Substitutions in a minibinder against a DUF2771 protein

The target is a DUF2771 domain-containing protein from Actinomycetes.

Target sequence: MTAAFIRGKRRRAAAAVGAVTFGLVALSACDKPTPLATVTVGTNTVTTEAVCLDEGTKLDEAALTKCLSSKAPKTIKVKPGDKVRVGVEPKIADEGWIVATGGVQKTAQTKQTYTSLDGQSLFVNQQAQRMEKTTVLSVVTSDGVWNVKLELDND

Starting minibinder sequence: SYERILEAVRGLIEAARYFDGRLYRIVREAYREIRRRGLEDERVRKILRNAYKGVEALVERLRRAEQTPEVRRALRRAKNYNLLLFLYLRANQ

In silico complex, binder last:
């Protein structure tokens, strides 16, 4: 870094690379970690960040729809008879959250950090009148969505 | 479910009561029509869609307002109960 940036308060982050201040501005892609959601089935656990989060606001209809359809970063298998345990960090709990599978609400809204669900019921698609082999479990708040893919393991 | 949506609409009535007279009337009409016609009636879904959009606008207005205890309470109710409407309307398009 050189003294070429003598008027440099507004240019200090752009050091060494002069006109490349455009590059440093673009690096806002270094996101803070989101609060975590955890799904546990038996001895298996997956923990994931939000696929969408806009803290302190409300995701609008278009954003919520896109977020619920977003690829789940983690997958966990569920056998018939398993309980599916969902845990959330306090920031998620304080906002008020629900569990949905396939975008369909499965729980009442809660501010607890933990809930337990009958695993097999999460794969029921009442609209299509069938049991799905896979589904996406979503933790949903007014400002965020966390997705985990569930796979039904019938042996 | 029926009871969860009725509770959500009742909560939205309270959120709108002192902050948006037009929305207040819409959500009260929604409450009455749900009880009269049931949740699966097409007219009820249309009214709920209107309510949902009105609550999105109310949330934005309340976020920008002075954050008194009354505004904070209304904002929390509006955000939380409109999420339940979103999920219902999405599942029953």
């Amino acid at each position: 870094m050189t003294a070429a940036f003598i008027r440099g308060k507004r240019r200090r982050a752009a050091a060494a690379v002069g006109a490349v201040t455009f590059g440093l501005v673009a690096l806002s892609a270094c996101d803070k970690p989101t609060p975590l959601a955890t799904v546990t089935v038996g001895t298996n656990t997956v923990t994931t960040e939000a696929v969408c989060l806009d803290e302190g606001t409300k995701l609008d209809e278009a954003a919520l729809t896109k977020c619920l359809s977003s690829k789940a970063p983690k997958t966990i298998k569920v056998k018939p008879g398993d309980k599916v345990r969902v845990g959330v960090e306090p920031k998620i709990a304080d906002e008020g959250w629900i569990v949905a599978t396939g975008g369909v609400q499965k729980t009442a809204q809660t501010k607890q950090t933990y809930t337990s669900l009958d695993g097999q019921s999460l794969f029921v698609n009442q609209q299509a009148q069938r049991m799905e082999k896979t589904t996406v479990l979503s933790v949903v708040t007014s400002d965020g969505v966390w997705n985990v893919k569930l796979e039904l393991d019938n042996d | 479910s029926y009871e969860r949506i009725l509770e959500a609409v009742r909560g939205l009535i309270e959120a709108a009561r002192y902050f948006d007279g037009r929305l207040y009337r819409i959500v009260r009409e929604a409450y009455r029509e749900i009880r009269r016609r049931g949740l699966e009636d097409e007219r009820v879904r249309k009214i709920l869609r209107n309510a949902y959009k009105g609550v999105e606008a109310l949330v934005e207005r309340l976020r920008r307002a002075e954050q008194t205890p009354e505004v904070r309470r209304a904002l929390r109710r509006a955000k939380n109960y409109n999420l339940l409407l979103f999920l219902y309307l999405r599942a029953n398009q």

Every structure and binding effect here comes from calculation rather than experiment.

1. R90K is predicted to diminish binding sharply. Arg90, in the binder's fourth helix, rests against target Leu68, whereas the lysine variant cannot be placed reliably on the target. Both side chains are positive, so arginine's reach or flat guanidinium group may be what matters. The starting design remains the parent sequence.

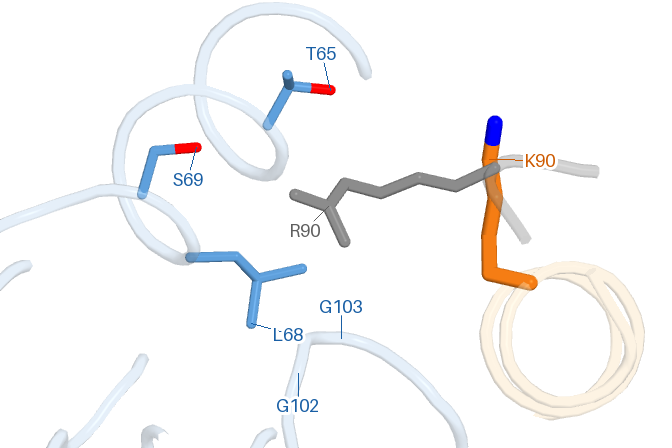
R90K laid onto the parent's pose, with the old side chain gray, the new one orange and target residues, including Leu68 and Ser69, blue. Dashes in these pictures mark polar contacts in a single prediction; the description keeps to bonds found in a majority of the models.

2. R4F is predicted to boost binding. In the binder's first helix, Arg4 touches target Thr107 and Ala108. Phe4 also covers Gln105 and Lys106, suggesting that a flat ring suits this target loop. Binder Asn80 gains a hydrogen bond to target Glu95's backbone, while binder Glu56 loses polar links to target Lys58 and Glu61. The substitution is carried forward.

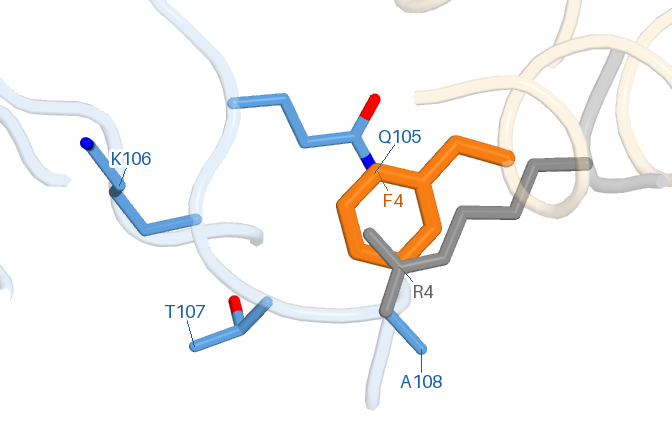
R4F beside target Gln105, Lys106, Thr107 and Ala108.

3. With K79Q, the design is predicted to bind much more weakly. Binder Lys79, in helix 4, lies against target Lys58 and Ser142, and glutamine keeps only the Lys58 contact. Removing a positive charge near target Glu95 may also hurt. Lys79 stays.

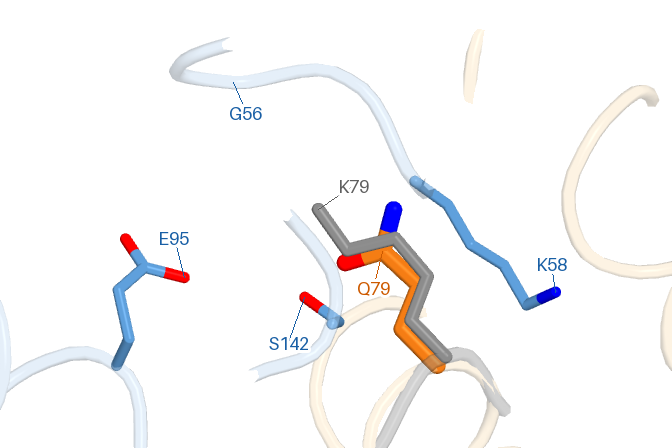
K79Q with target Lys58, Glu95 and Ser142.

4. R63Y makes the design far less likely to bind, by the model. Arg63, in binder helix 3, only grazes target Thr57, yet tyrosine leaves the complex without a dependable arrangement. So light a contact does not explain the loss.

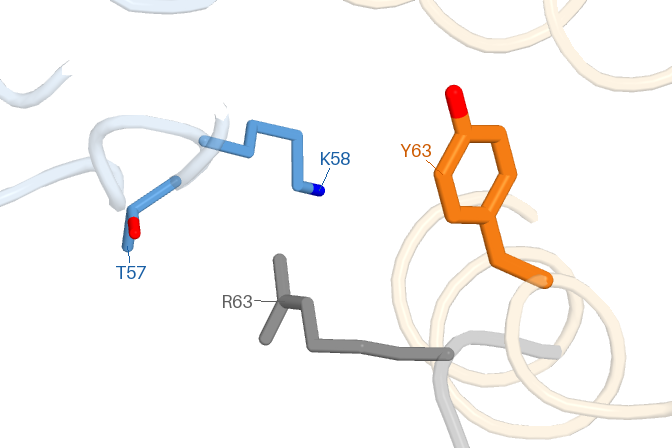
R63Y near target Thr57 and Lys58.

5. Together, E7K and F86I are predicted to diminish binding greatly. Binder position 7 has no lasting target contact with either side chain. Phe86, in binder helix 4, sits against the target's helical Glu61, Leu64, Thr65 and Leu68, while isoleucine meets Leu59, Asp60 and Glu61 instead. Binder Arg49 and Tyr52 lose target Glu61, though contacts form elsewhere. The missing ring is a plausible cause, but this step does not isolate it.

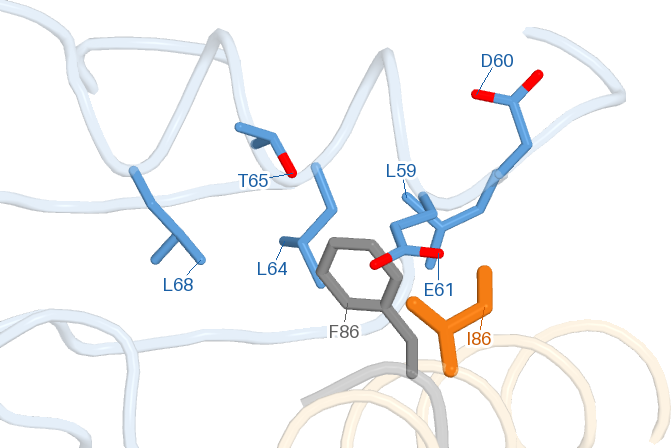
F86I with target Leu59, Asp60, Glu61, Leu64, Thr65 and Leu68.

6. E40A with N50R leaves predicted binding about the same. These binder positions, in a loop and helix 3 respectively, make no persistent contact with the target before or after, which fits the outcome. Neither substitution is kept.

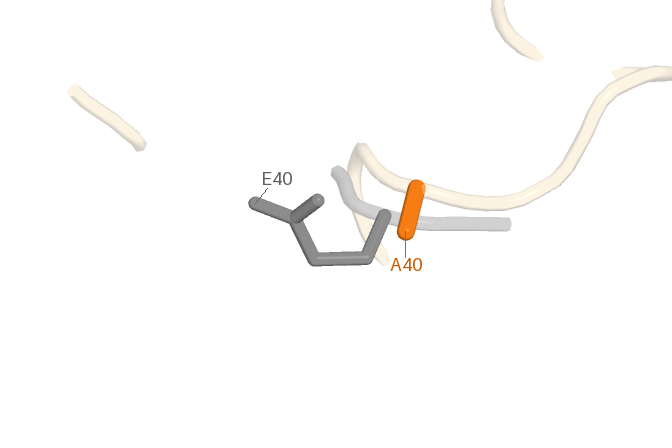
E40A, with no target residue near enough to draw.

7. The R76F variant is predicted to bind more tightly. Arg76, in binder helix 4, puts a positive charge near target Lys111. Phenylalanine instead packs against that lysine and target Gly96, plausibly trading repulsion for surface contact. Binder Arg49 loses its salt bridge to target Glu61, and binder Phe86 parts from target Leu68, but this becomes the parent sequence.

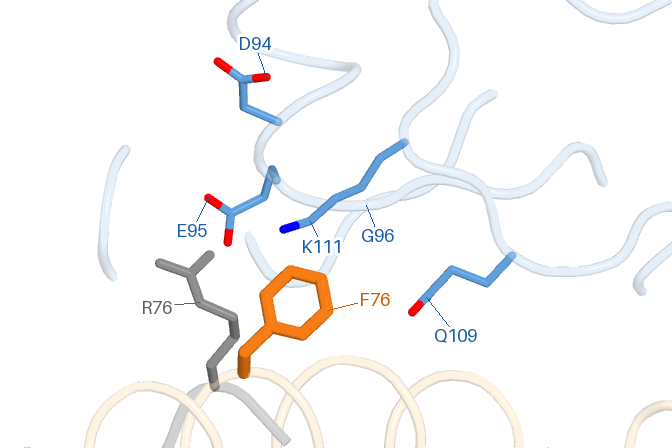
R76F beside target Glu95, Gly96 and Lys111.

8. F76V is predicted to diminish binding. The binder's ring reaches target Gly96 and Lys111, but valine holds no steady contact, and binder Leu84 loses target Ile98. Hydrophobicity without reach appears insufficient, and Phe76 stays.

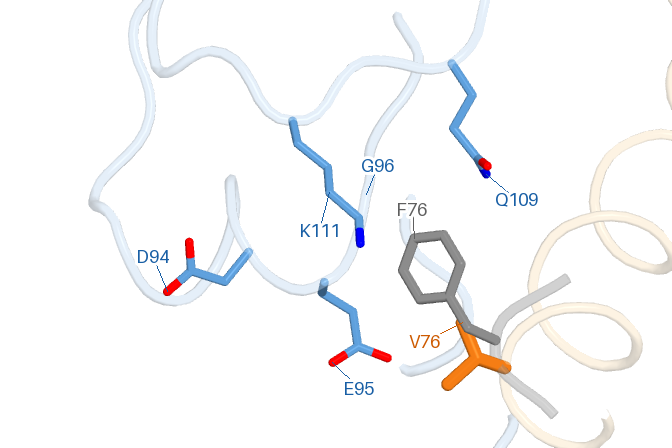
F76V beside target Glu95, Gly96 and Lys111.

9. By the model, F86Y leaves the design far less likely to bind. Binder Phe86 now contacts target Glu61 and Leu64, and adding a hydroxyl leaves no trustworthy pose. The site may lack room or a hydrogen-bond partner for it.

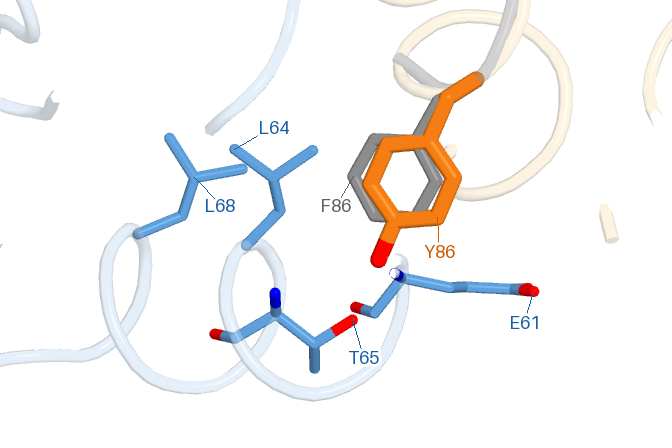
F86Y laid onto the parent's pose, with target Glu61, Leu64, Thr65 and Leu68.

10. F4N is predicted to diminish binding severely. Binder Phe4 spans the target loop from Gln105 to Ala108, while asparagine merely brushes Gln105. Binder Lys79 and Leu84 also lose contacts, though others return around target Glu61 and Leu68. A small amide probably offers this loop too little surface.

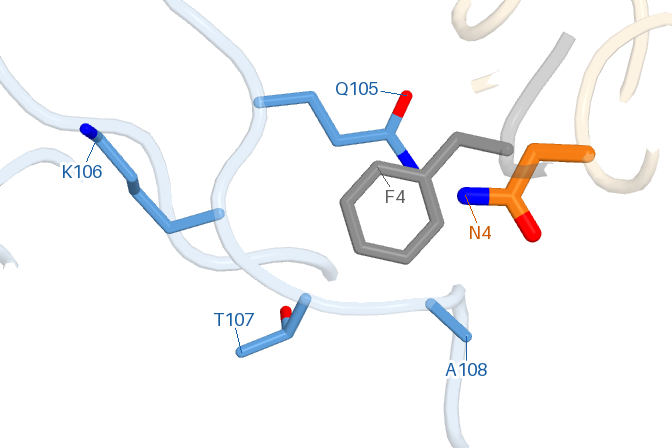
F4N with target Gln105 through Ala108.

11. The F86R variant is predicted to bind far more weakly. The binder ring's packing against target Glu61 and Leu64 gives way to an uncertain placement. Arginine could in principle pair with that glutamate, but its charge probably suits the neighboring leucines poorly.

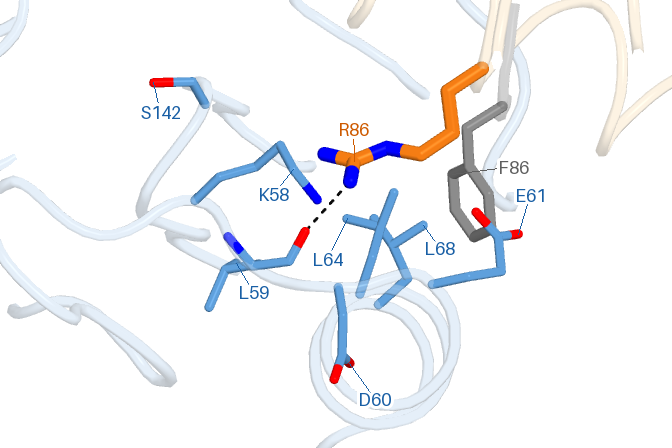
F86R among target residues including Glu61, Leu64 and Leu68.

12. E7N is predicted to diminish binding. Glu7, in binder helix 1, makes only glancing contact with target Ala108, and asparagine has no stable partner. The contacts offer little explanation, and the parent sequence stands.

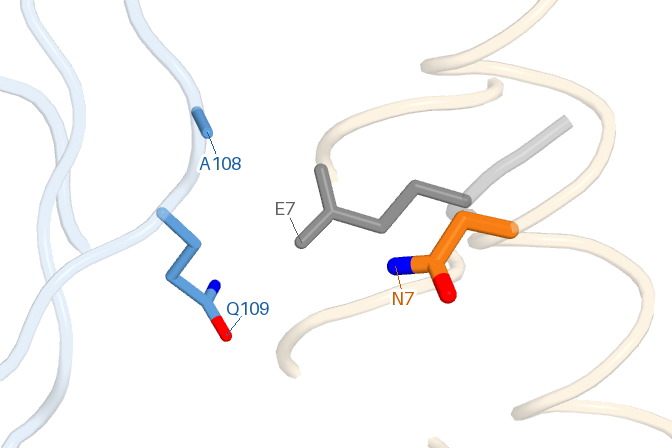
E7N near target Ala108 and Gln109.

13. Combining F4R and R90K makes the design much less likely to bind, by the model. In the parent sequence, Phe4 covers target Gln105 through Ala108 and Arg90 meets target Leu68, but the variant cannot be positioned with confidence. Steps 1 and 2 suggest that both substitutions could contribute.

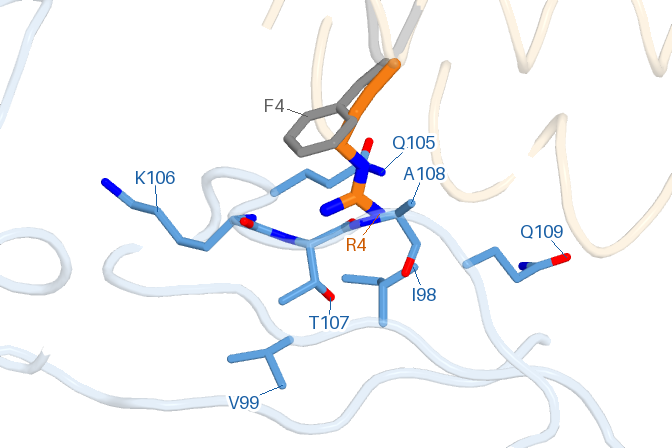
F4R laid onto the parent's pose, with target Ile98 and Gln105 through Gln109.

14. L83W with L87S is predicted to diminish binding steeply. In binder helix 4, Leu83 nestles against target Leu64, Val140 and Thr141, and Leu87 against target Ile98. No reliable complex emerges for the variant. Tryptophan may crowd its site and serine may give up nonpolar contact, but their effects cannot be separated.

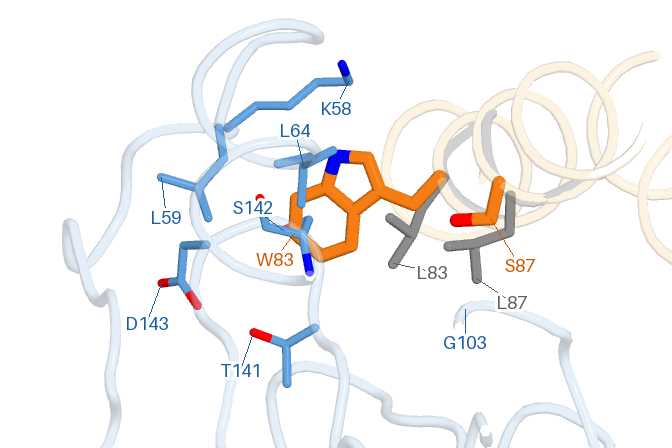
L83W and L87S laid onto the parent's pose, with target Leu64, Gly103 and Thr141.

15. With V59L and F76R, the design is predicted to bind about as tightly as before. Binder position 59, in helix 3, touches target Lys58 either way. Binder Arg76 exchanges the ring's packing for a salt bridge to target Glu95, and binder Glu56 gains one to target Lys58. These bridges or the larger leucine may offset losing the ring favored in step 7. The parent sequence keeps Val59 and Phe76.

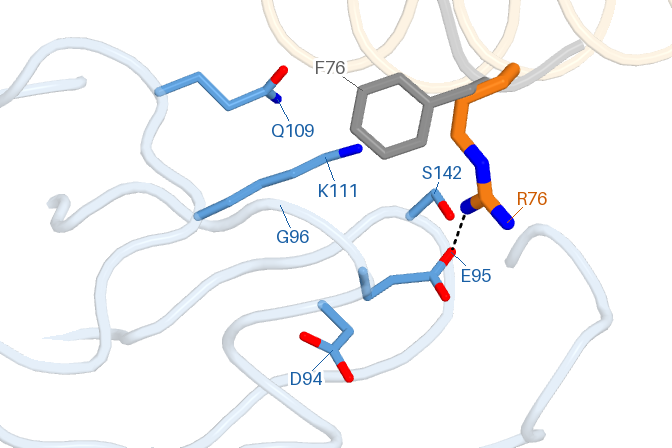
F76R with target Glu95, Gly96 and Lys111.

16. The K79R variant is predicted to bind more weakly. Both binder side chains touch target Lys58 and form a salt bridge with target Glu95, but arginine replaces packing against target Ser142 with a hydrogen bond. These similar contacts do not clearly account for the decline. Lys79 stays.

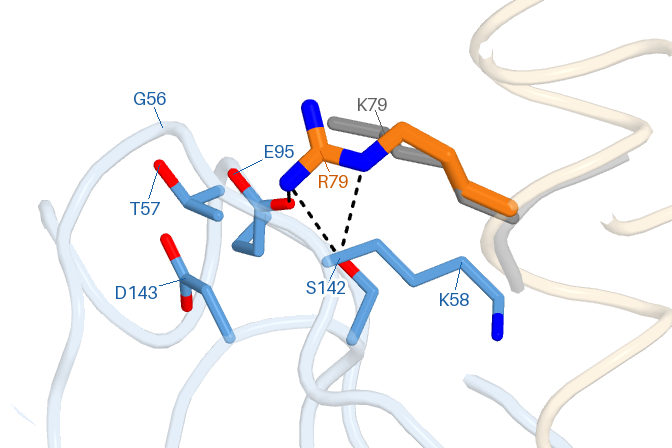
K79R with target Lys58, Glu95 and Ser142.

17. Y18D and L84Q together are predicted to boost binding. Binder position 18, in a loop, has no sustained target contact in either form. Gln84, in binder helix 4, keeps leucine's contacts with target Ile98 and Gln105, and may suit this partly polar patch. Binder Glu56 regains its salt bridge to target Lys58, and binder Phe86 again reaches target Leu68. Both substitutions are kept, though neither can be credited alone.

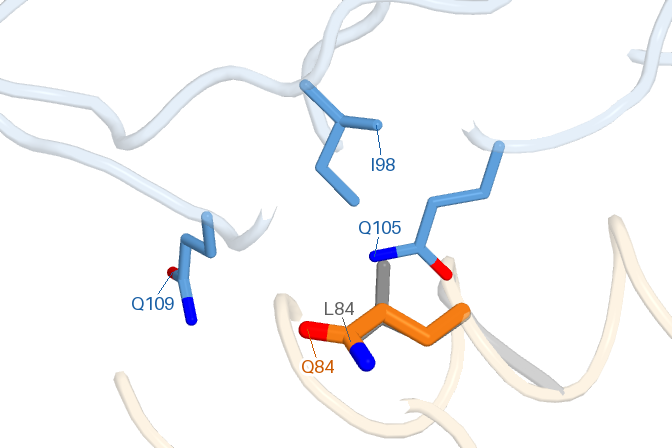
L84Q with the earlier binder laid onto the variant's pose, beside target Ile98, Gln105 and Gln109.

The best design overall carries R4F, Y18D, R76F and L84Q. It is predicted to bind far more tightly than the start, with a confidently modelled interface.

Final sequence: SYEFILEAVRGLIEAARDFDGRLYRIVREAYREIRRRGLEDERVRKILRNAYKGVEALVERLRRAEQTPEVRRALFRAKNYNLQLFLYLRANQ

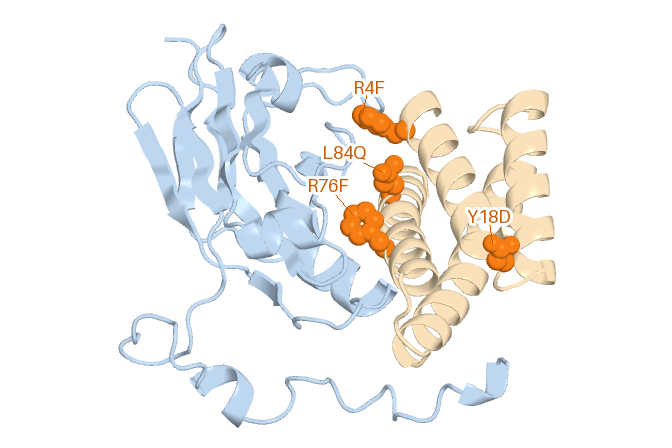
The final complex, with the target pale blue, the binder pale orange and side chains that differ from the start as orange spheres.

For this target, the predictions favor an interface built on binder helix 4, with support from helices 1 and 3. Three binder rings supply broad packing: Phe4 along the target's Gln105 to Ala108 loop, Phe76 against target Glu95, Gly96 and Lys111, and Phe86 on the target helix bearing Leu64 and Leu68. Binder Leu83 adds nonpolar contact with target Leu64 and Val140, while position 84 accommodates glutamine, at least alongside Asp18.

Among the binder's charged residues, the predictions prefer lysine at 79, paired with target Glu95, and arginine at 90, beside target Leu68 and Ser69. Binder Asn80 contributes hydrogen bonds to target Glu95 and Gln109, and binder Arg49 and Glu56 form salt bridges with target Glu61 and Lys58, respectively.

The predictions argue against exchanging lysine and arginine at binder positions 79 and 90, shrinking the rings at 4 and 76, or putting a hydroxyl or positive charge at 86. They also disfavor L83W combined with L87S, as well as R63Y and E7N, even though those last two positions hardly meet the target.